Client: The target is a sigma-70 family RNA polymerase sigma factor from Megasphaera, possibly just one domain: MTNENKVQWKWTLDVLSRAKDGDTAAFSQLAEQYGPLMGAVSSRYVSYYTDLSEARQAALRGLHEAVCRWDGTHFSSLQQLHYFLKKEIHRYVRNETARMAYDRRHYGQSIDSGGQWTDLPDAMADDAPGPAEAAIETERNQILQKALQNLPPRERQIVTGRIYENKTVRELGAHFGVTHQYISKIYGKAIQKLRDWLTPYDIQPT

My starting design is a 69-residue minibinder: SLESLGFSEEQIAEFKELAEELKEEIEDDDDDDDDADDLIFNYAKALAIIYLGSASPFAIIVLIIYLMA

Structure prediction before any mutation:
Amino acid sequence: MTNENKVQWKWTLDVLSRAKDGDTAAFSQLAEQYGPLMGAVSSRYVSYYTDLSEARQAALRGLHEAVCRWDGTHFSSLQQLHYFLKKEIHRYVRNETARMAYDRRHYGQSIDSGGQWTDLPDAMADDAPGPAEAAIETERNQILQKALQNLPPRERQIVTGRIYENKTVRELGAHFGVTHQYISKIYGKAIQKLRDWLTPYDIQPT
Amino acid sequence: SLESLGFSEEQIAEFKELAEELKEEIEDDDDDDDDADDLIFNYAKALAIIYLGSASPFAIIVLIIYLMA
């Protein structure tokens, strides 16, 4: 255990408490602290929003709701606090996207119809960087393409399917006629090879 | 490296911890075959979108490499 964890733990709990009391600066600090968590939760639902800003705004509304629903219960660890915020933000965003998808077709149960989602579109929003950023992205993508060409064909197909085609390990397993555990094993080998190949580029300063 | 993308080593460690917590939540909460690779991929994509402004293939791969290391 480090001093940083102790400071972060007390700092976070104090900020959460002040945010619940209506301190907008405290809420803003909480939102910055928990950006990665909001990103992780929102990733399952980013395709229901038109752009990054809207997906982030939905996660921020979820964080605000989590603060409001917190009843002052103390947490015994920073991990428990993260888990609470994650669950509340996820619940909020999931419910919001469900309402957006369902306004008139089906007026059934509001929650948990057997753990099944309606088959909402899973398309990812495509972002184009600005002109200066496009040049940097083009060079980086060329570096990645070279690394991918160095992979054996099966490893390259699996990585390409994940990164460019947004396929799950289960979908890739079905496509290749193998278990998802085998796909994960091959994917892990491919990622390690990419790590080795990309290390010189990964360390370069800007 | 994640530093060249704008992340500190402390942020990287926090991302790994949150990824592990997220994996536990998914395995607890559903009946489908949870795979850490799918979780890490979704998390890497979310981090790229939220913090870097785009889900470029290069950024996603670099984030996956660090999250899996």

Where does it sit?

Consultant: On a mostly helical surface. Binder helix 2 meets target Arg162, Asn166 and Ser184, while helix 3 lies against nonpolar target residues including Leu144, Ile163 and Leu194. Every structure and binding change here is a computed prediction, not an observation.

Client: With the start as the current lead, is the I49A mutant better, worse or tied?

Consultant: Tied, in the prediction. Neither side chain at this helix 2 position touches the target steadily, which may explain why trimming it matters little, although the binder shifts. The lead stays.

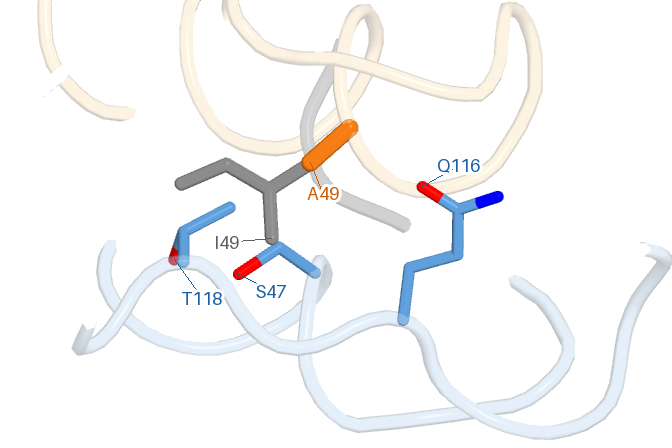
I49A near target Ser47, Gln116 and Thr118, with the old side chain gray, the new one orange and target residues blue. The close-ups each come from a single predicted structure, whose polar contacts are dashed; the description keeps to bonds found in a majority of the models.

Client: Are E14R, Y51F and F58M together bad news for binding?

Consultant: Yes, predicted binding weakens, so they are dropped. Positions 14 and 51 make no steady contact either way. In helix 3, Met58 keeps target Arg140 and adds Ile143, Leu144 and Leu198, but binder Pro57 loses target Ile163. Extra packing at one position guarantees nothing overall.

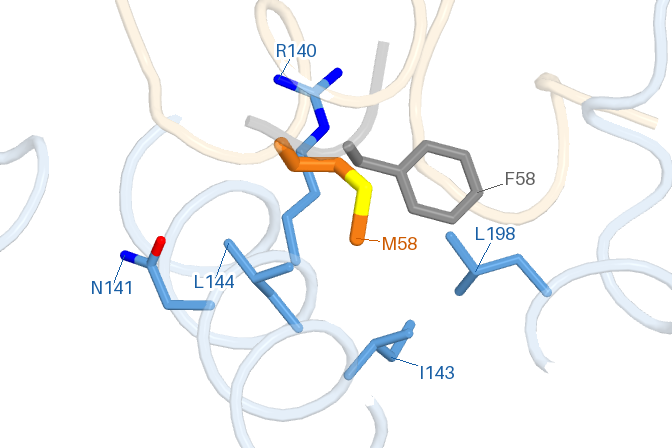
F58M with target Arg140, Ile143, Leu144 and Leu198.

Client: Does the mutant with F58Y, I64L and A69Q bind more or less avidly than the current lead?

Consultant: More avidly, by prediction, and it becomes the lead. Tyr58 still rests on target Arg140, while Leu64 only brushes Ile191, where isoleucine packed. The longer Gln69 at the binder's tip settles against target Arg195, and binder Met68 gains Tyr187. Those additions may help, but no replacement is isolated.

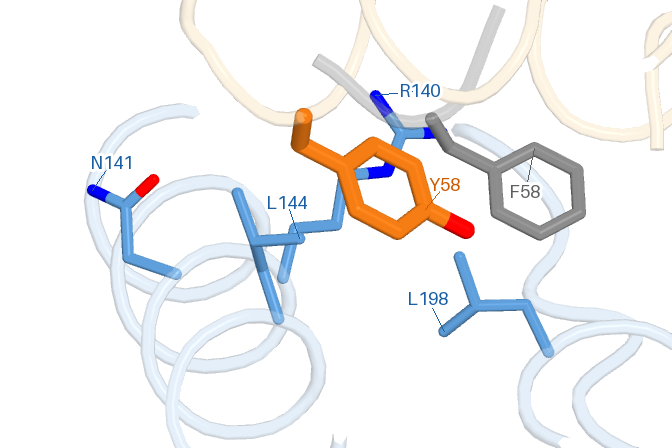
F58Y with target Arg140, Asn141, Leu144 and Leu198.

Client: How would you tag D38S?

Consultant: Far worse, as modelled, so it is discarded. Asp38 in helix 2 forms a salt bridge with target Arg162 and packs against Thr168. Serine offers only a hydrogen bond to Arg162, and neighboring binder Asp37 loses its bonds to target Arg162 and Ser184. The negative charge probably anchors this whole patch.

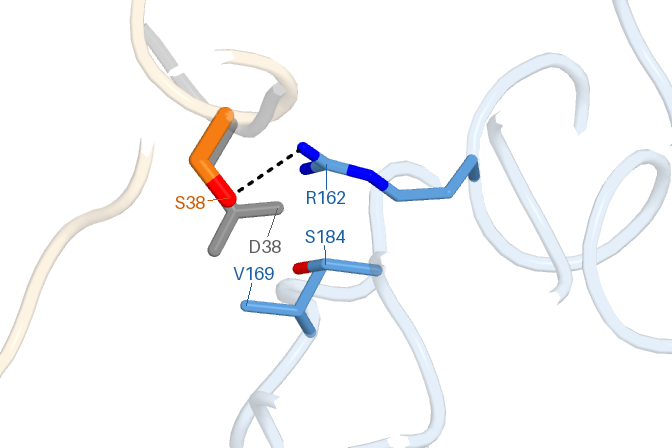
D38S with target Arg162, Val169 and Ser184.

Client: Do S4A, S8T, I50Y and V62Q hurt?

Consultant: No, they improve predicted binding and all join the lead. Tyr50 in helix 2 reaches target Arg56, where isoleucine had no steady partner, and aromatic rings stack well against arginine. Ala4 keeps its backbone bond to target Arg140 and adds Gln204. Thr8 stays free, Gln62 grazes target Leu198, and binder Tyr43 gains Ala40. The credit cannot be divided.

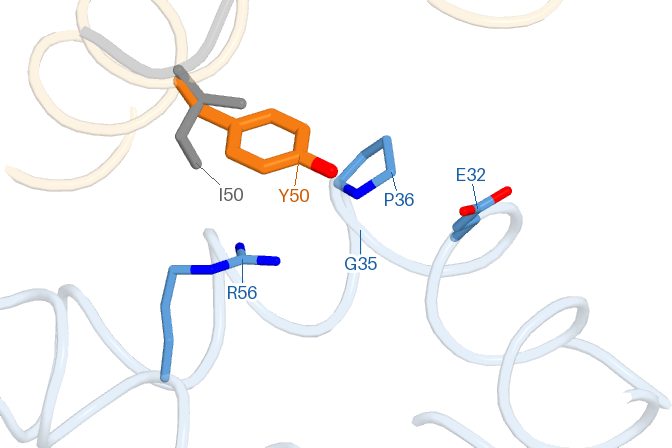
I50Y with target Glu32, Gly35, Pro36 and Arg56.

Client: Tighter or looser with E14D, E25F, L39K and A55V?

Consultant: Looser, by prediction, so the lead stands. Phe25 in helix 1 gains target Tyr83 and Lys86, while positions 14 and 55 hardly touch the target either way. Lys39 gives up leucine's packing on target Arg44, and placing like charges together may be costly.

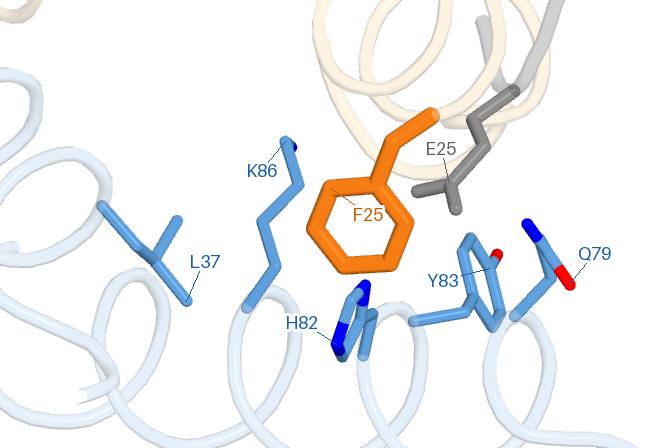
E25F with target His82, Tyr83 and Lys86.

Client: Better, worse or tied for S1N, E17W and E25Q?

Consultant: A computed tie, and none is kept. In helix 1, Trp17 newly covers target Leu78, Gln79 and His82, and Gln25 meets Tyr83. Asn1 loses serine's hydrogen bond to target Asp202. Gains and losses may cancel, or the new contacts may be worth little.

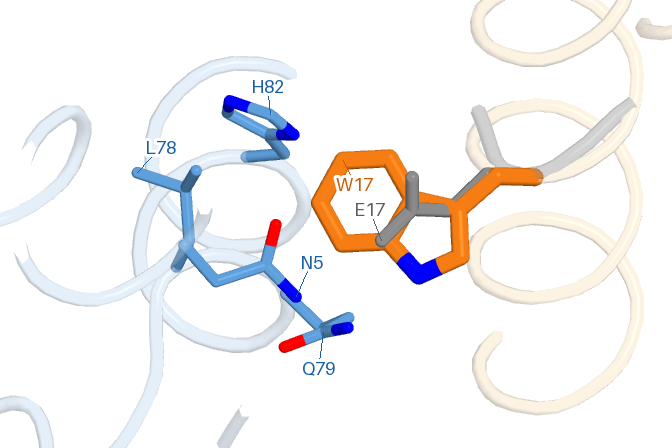
E17W with target Leu78, Gln79 and His82.

Client: Is combining L5E, N42W, G53W and Q62E bad news?

Consultant: Yes, predicted binding is far worse, and the mutant is dropped. The original residues only skim the target, Asn42 at target Ser43 and loop residue Gly53 at Met124 and Ala125. Tryptophans might not fit there, but without a reliable pose that remains a guess.

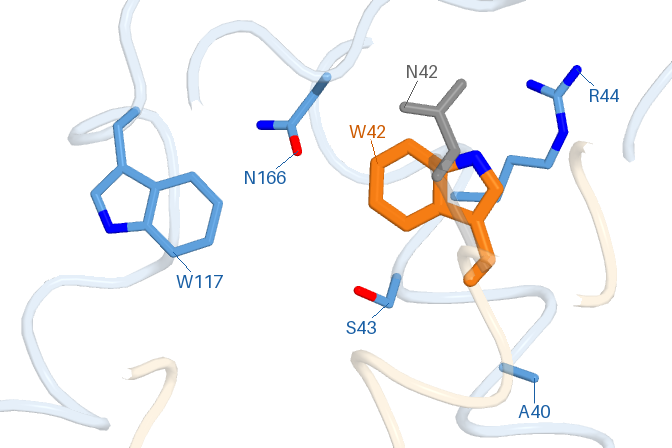
N42W with target Ser43, Arg44 and Trp117.

Client: More or less avid with L5Q, D35Y, Y58I and Q62I?

Consultant: Much less, in the model, so the lead stays. These remove Asp35, which lies on target Val169, and Tyr58, which lies on Arg140, plus the glancing contacts of Leu5 and Gln62. The mutant cannot be placed confidently, leaving the cause unclear.

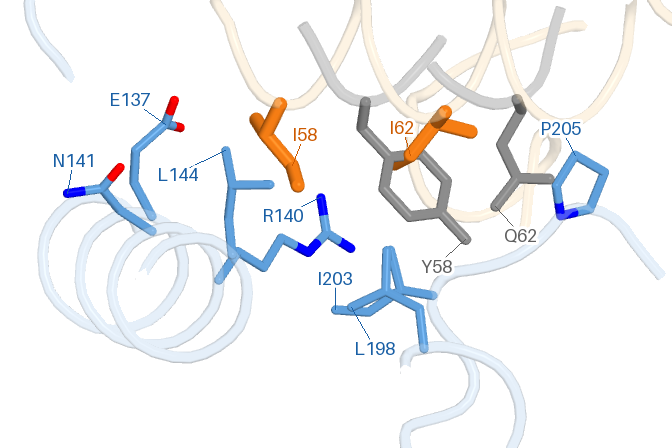
Y58I and Q62I with target Arg140, Leu144 and Leu198.

Client: What tag goes on L18H, D29S, F41Y and I65Y?

Consultant: Far worse, computationally, and none carries forward. Tyr41 adds hydrogen bonds to target Asn166 and the Arg162 backbone, and Tyr65 adds Gln192. However, His18 loses leucine's nonpolar packing on target Pro36 and Leu37, and Ser29 loses aspartate's salt bridge to Arg44. Those losses plausibly outweigh the gains.

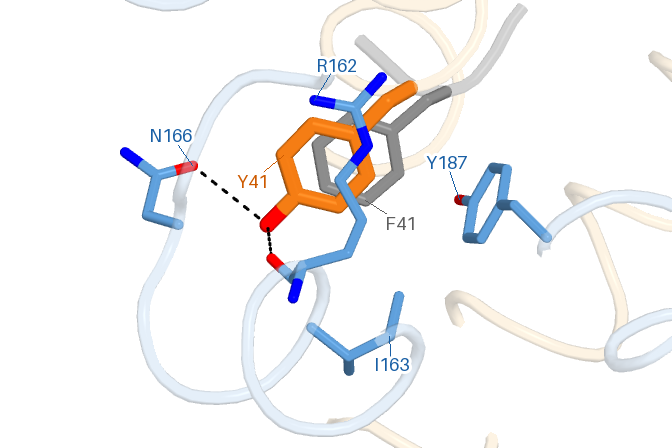
F41Y with target Arg162, Ile163 and Asn166.

Client: Do P57Y, I61K and I65T harm binding?

Consultant: Yes, severely in the prediction, so they are rejected. All lie on the contact face of helix 3: Pro57 against target Ile163 and Tyr164, Ile61 against Leu144, Ile163 and Leu194, and Ile65 against Arg195. No trustworthy pose emerges. Burying lysine's charge among nonpolar side chains is a likely problem, though it is not tested alone.

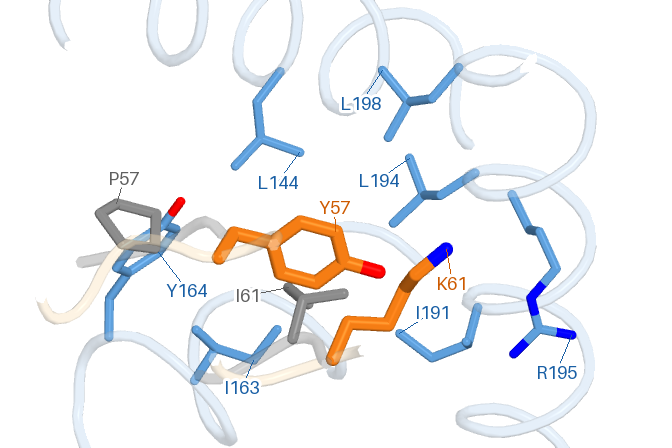
P57Y and I61K with target Leu144, Ile163, Tyr164 and Leu194.

Client: Does K45R strengthen or weaken binding?

Consultant: It weakens predicted binding and is not kept. Lys45 in helix 2 hydrogen-bonds to target Asn166, whereas arginine only brushes Asn166 and Thr118 as the binder shifts. The charge is unchanged, so the lost bond may be the cost.

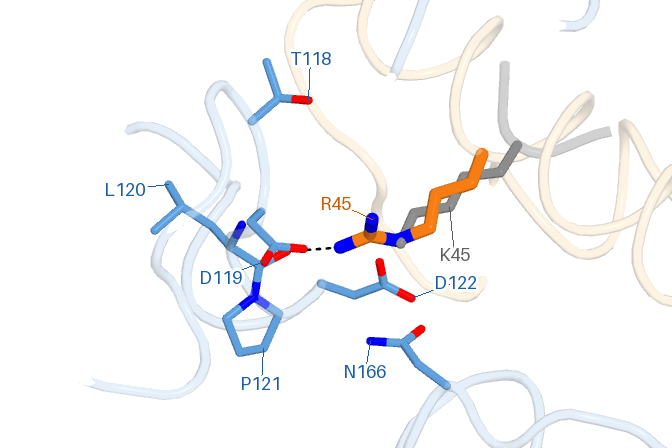
K45R with target Thr118, Asp122 and Asn166.

Client: Better, worse or tied for L5M, L22V, D37E and L64K?

Consultant: Far worse, by computation, so the lead holds. Glu37 forms a salt bridge with target Arg162 but loses aspartate's bond to Ser184 and packing on Tyr187, while binder Asp35 and Asp38 leave target Val169. The longer acid may displace this patch. Val22 also loses target Ala40, though Met5 packs on Arg140 and Lys64 on Tyr187 and Ile191.

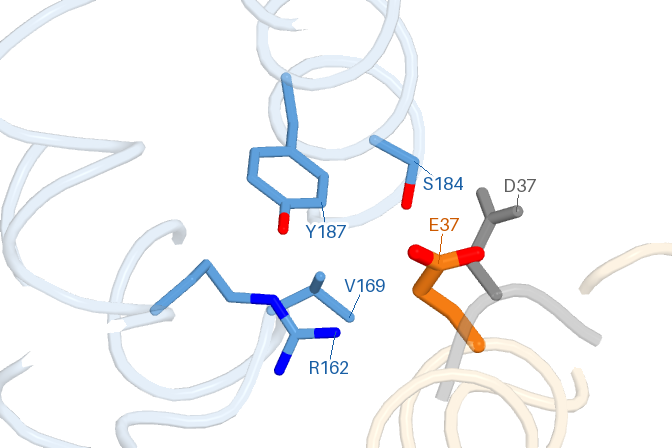
D37E with target Arg162, Val169, Ser184 and Tyr187.

Client: Is F41M bad news?

Consultant: Yes, expected binding falls, and Phe41 stays. Methionine touches the same target residues, Arg162 and Ile163, but the binder moves and its Asp38 loses target Val169. A rigid, flat ring may seat helix 2 better than a flexible chain.

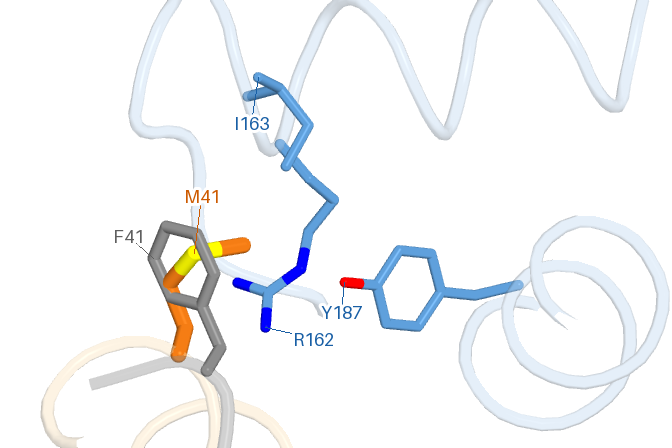
F41M with target Arg162, Ile163 and Tyr187.

Client: More or less avid with Y43F?

Consultant: More avid, as predicted, and this becomes the lead. Tyr43 in helix 2 touches target Ala40; phenylalanine adds Gly39 and a backbone hydrogen bond to Ser43. Binder Ala46 gains target Leu52, and Tyr50 bonds to target Ser42. Shedding the hydroxyl probably lets the ring nestle against these small residues.

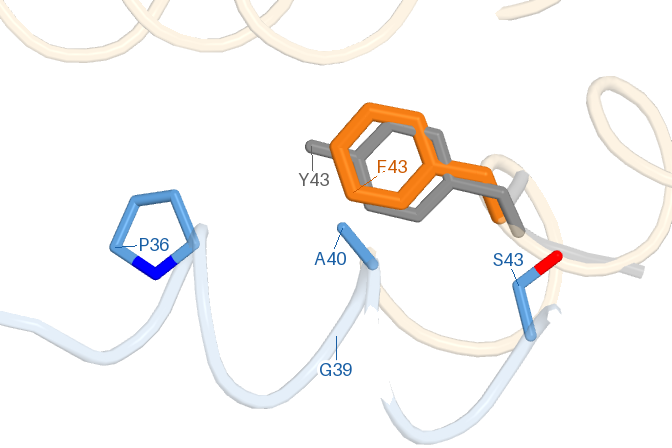
Y43F with target Pro36, Gly39, Ala40 and Ser43.

Client: How do you tag D31K, F41M and K45R together?

Consultant: Worse, in the model, so they are dropped. Loop position 31 has no steady partner either way. Met41 keeps target Arg162 and Ile163, and Arg45 keeps the Asn166 bond but loses Leu52. Binder helix 1 loses contacts with target Pro36 and Leu37. F41M is a suspect, given its earlier result.

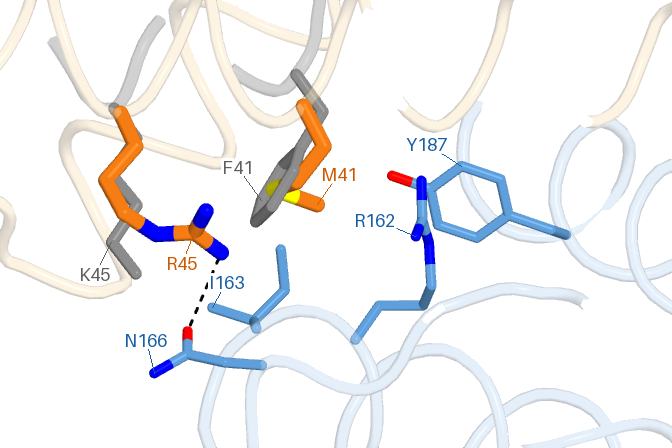
F41M and K45R with target Arg162, Ile163 and Asn166.

Client: Does K45R alone hurt the current lead?

Consultant: No, predicted binding is about equal, and Lys45 stays. Here arginine preserves both the hydrogen bond to target Asn166 and the packing on Leu52, though binder Asp37 loses its backbone bond to target Arg162. The effect of K45R seems to depend on the surrounding design.

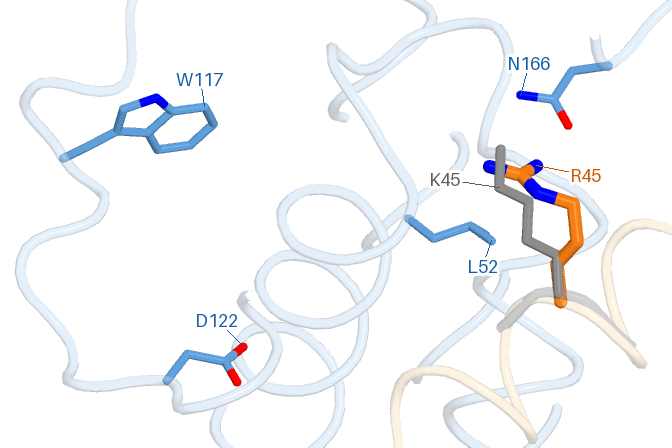
K45R with target Leu52, Trp117 and Asn166.

Client: Which design is best overall?

Consultant: The one carrying S4A, S8T, Y43F, I50Y, F58Y, V62Q, I64L and A69Q, predicted to bind far better than the start, with a confidently modelled interface: SLEALGFTEEQIAEFKELAEELKEEIEDDDDDDDDADDLIFNFAKALAIYYLGSASPYAIIQLLIYLMQ

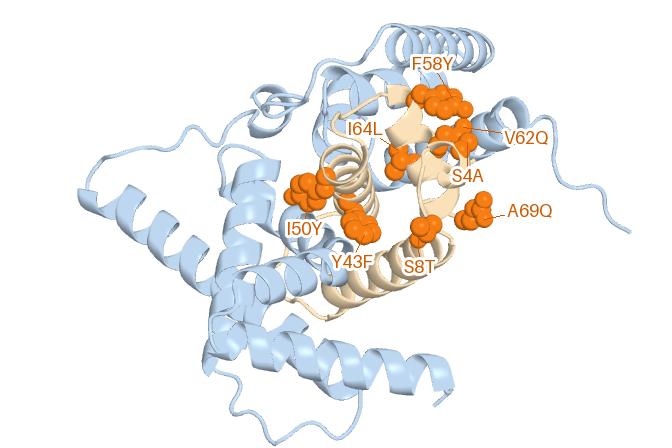
The final complex, with the target pale blue, the binder pale orange and side chains that differ from the start as orange spheres.

Client: What does this target want from a binder?

Consultant: From single replacements, the predictions favor an acidic Asp38 against target Arg162, an aromatic Phe41 on target Arg162 and Ile163, and Phe43, without a hydroxyl, over target Gly39 and Ala40. Lysine at 45, bonding to target Asn166, matches or beats arginine.

Grouped replacements give softer evidence. It favors the short acid Asp37 by target Ser184, Asp29 by Arg44, leucines at 18, 22 and 39, and Tyr50 by target Arg56. On helix 3, it favors nonpolar Pro57, Ile61 and Ile65, with an aromatic at 58 against target Arg140.

The predictions argue against neutralizing Asp38 or putting methionine at 41 and, less firmly, against charge on the nonpolar face of helix 3, bulky residues at 42 and 53, and giving up established contacts to add new ones.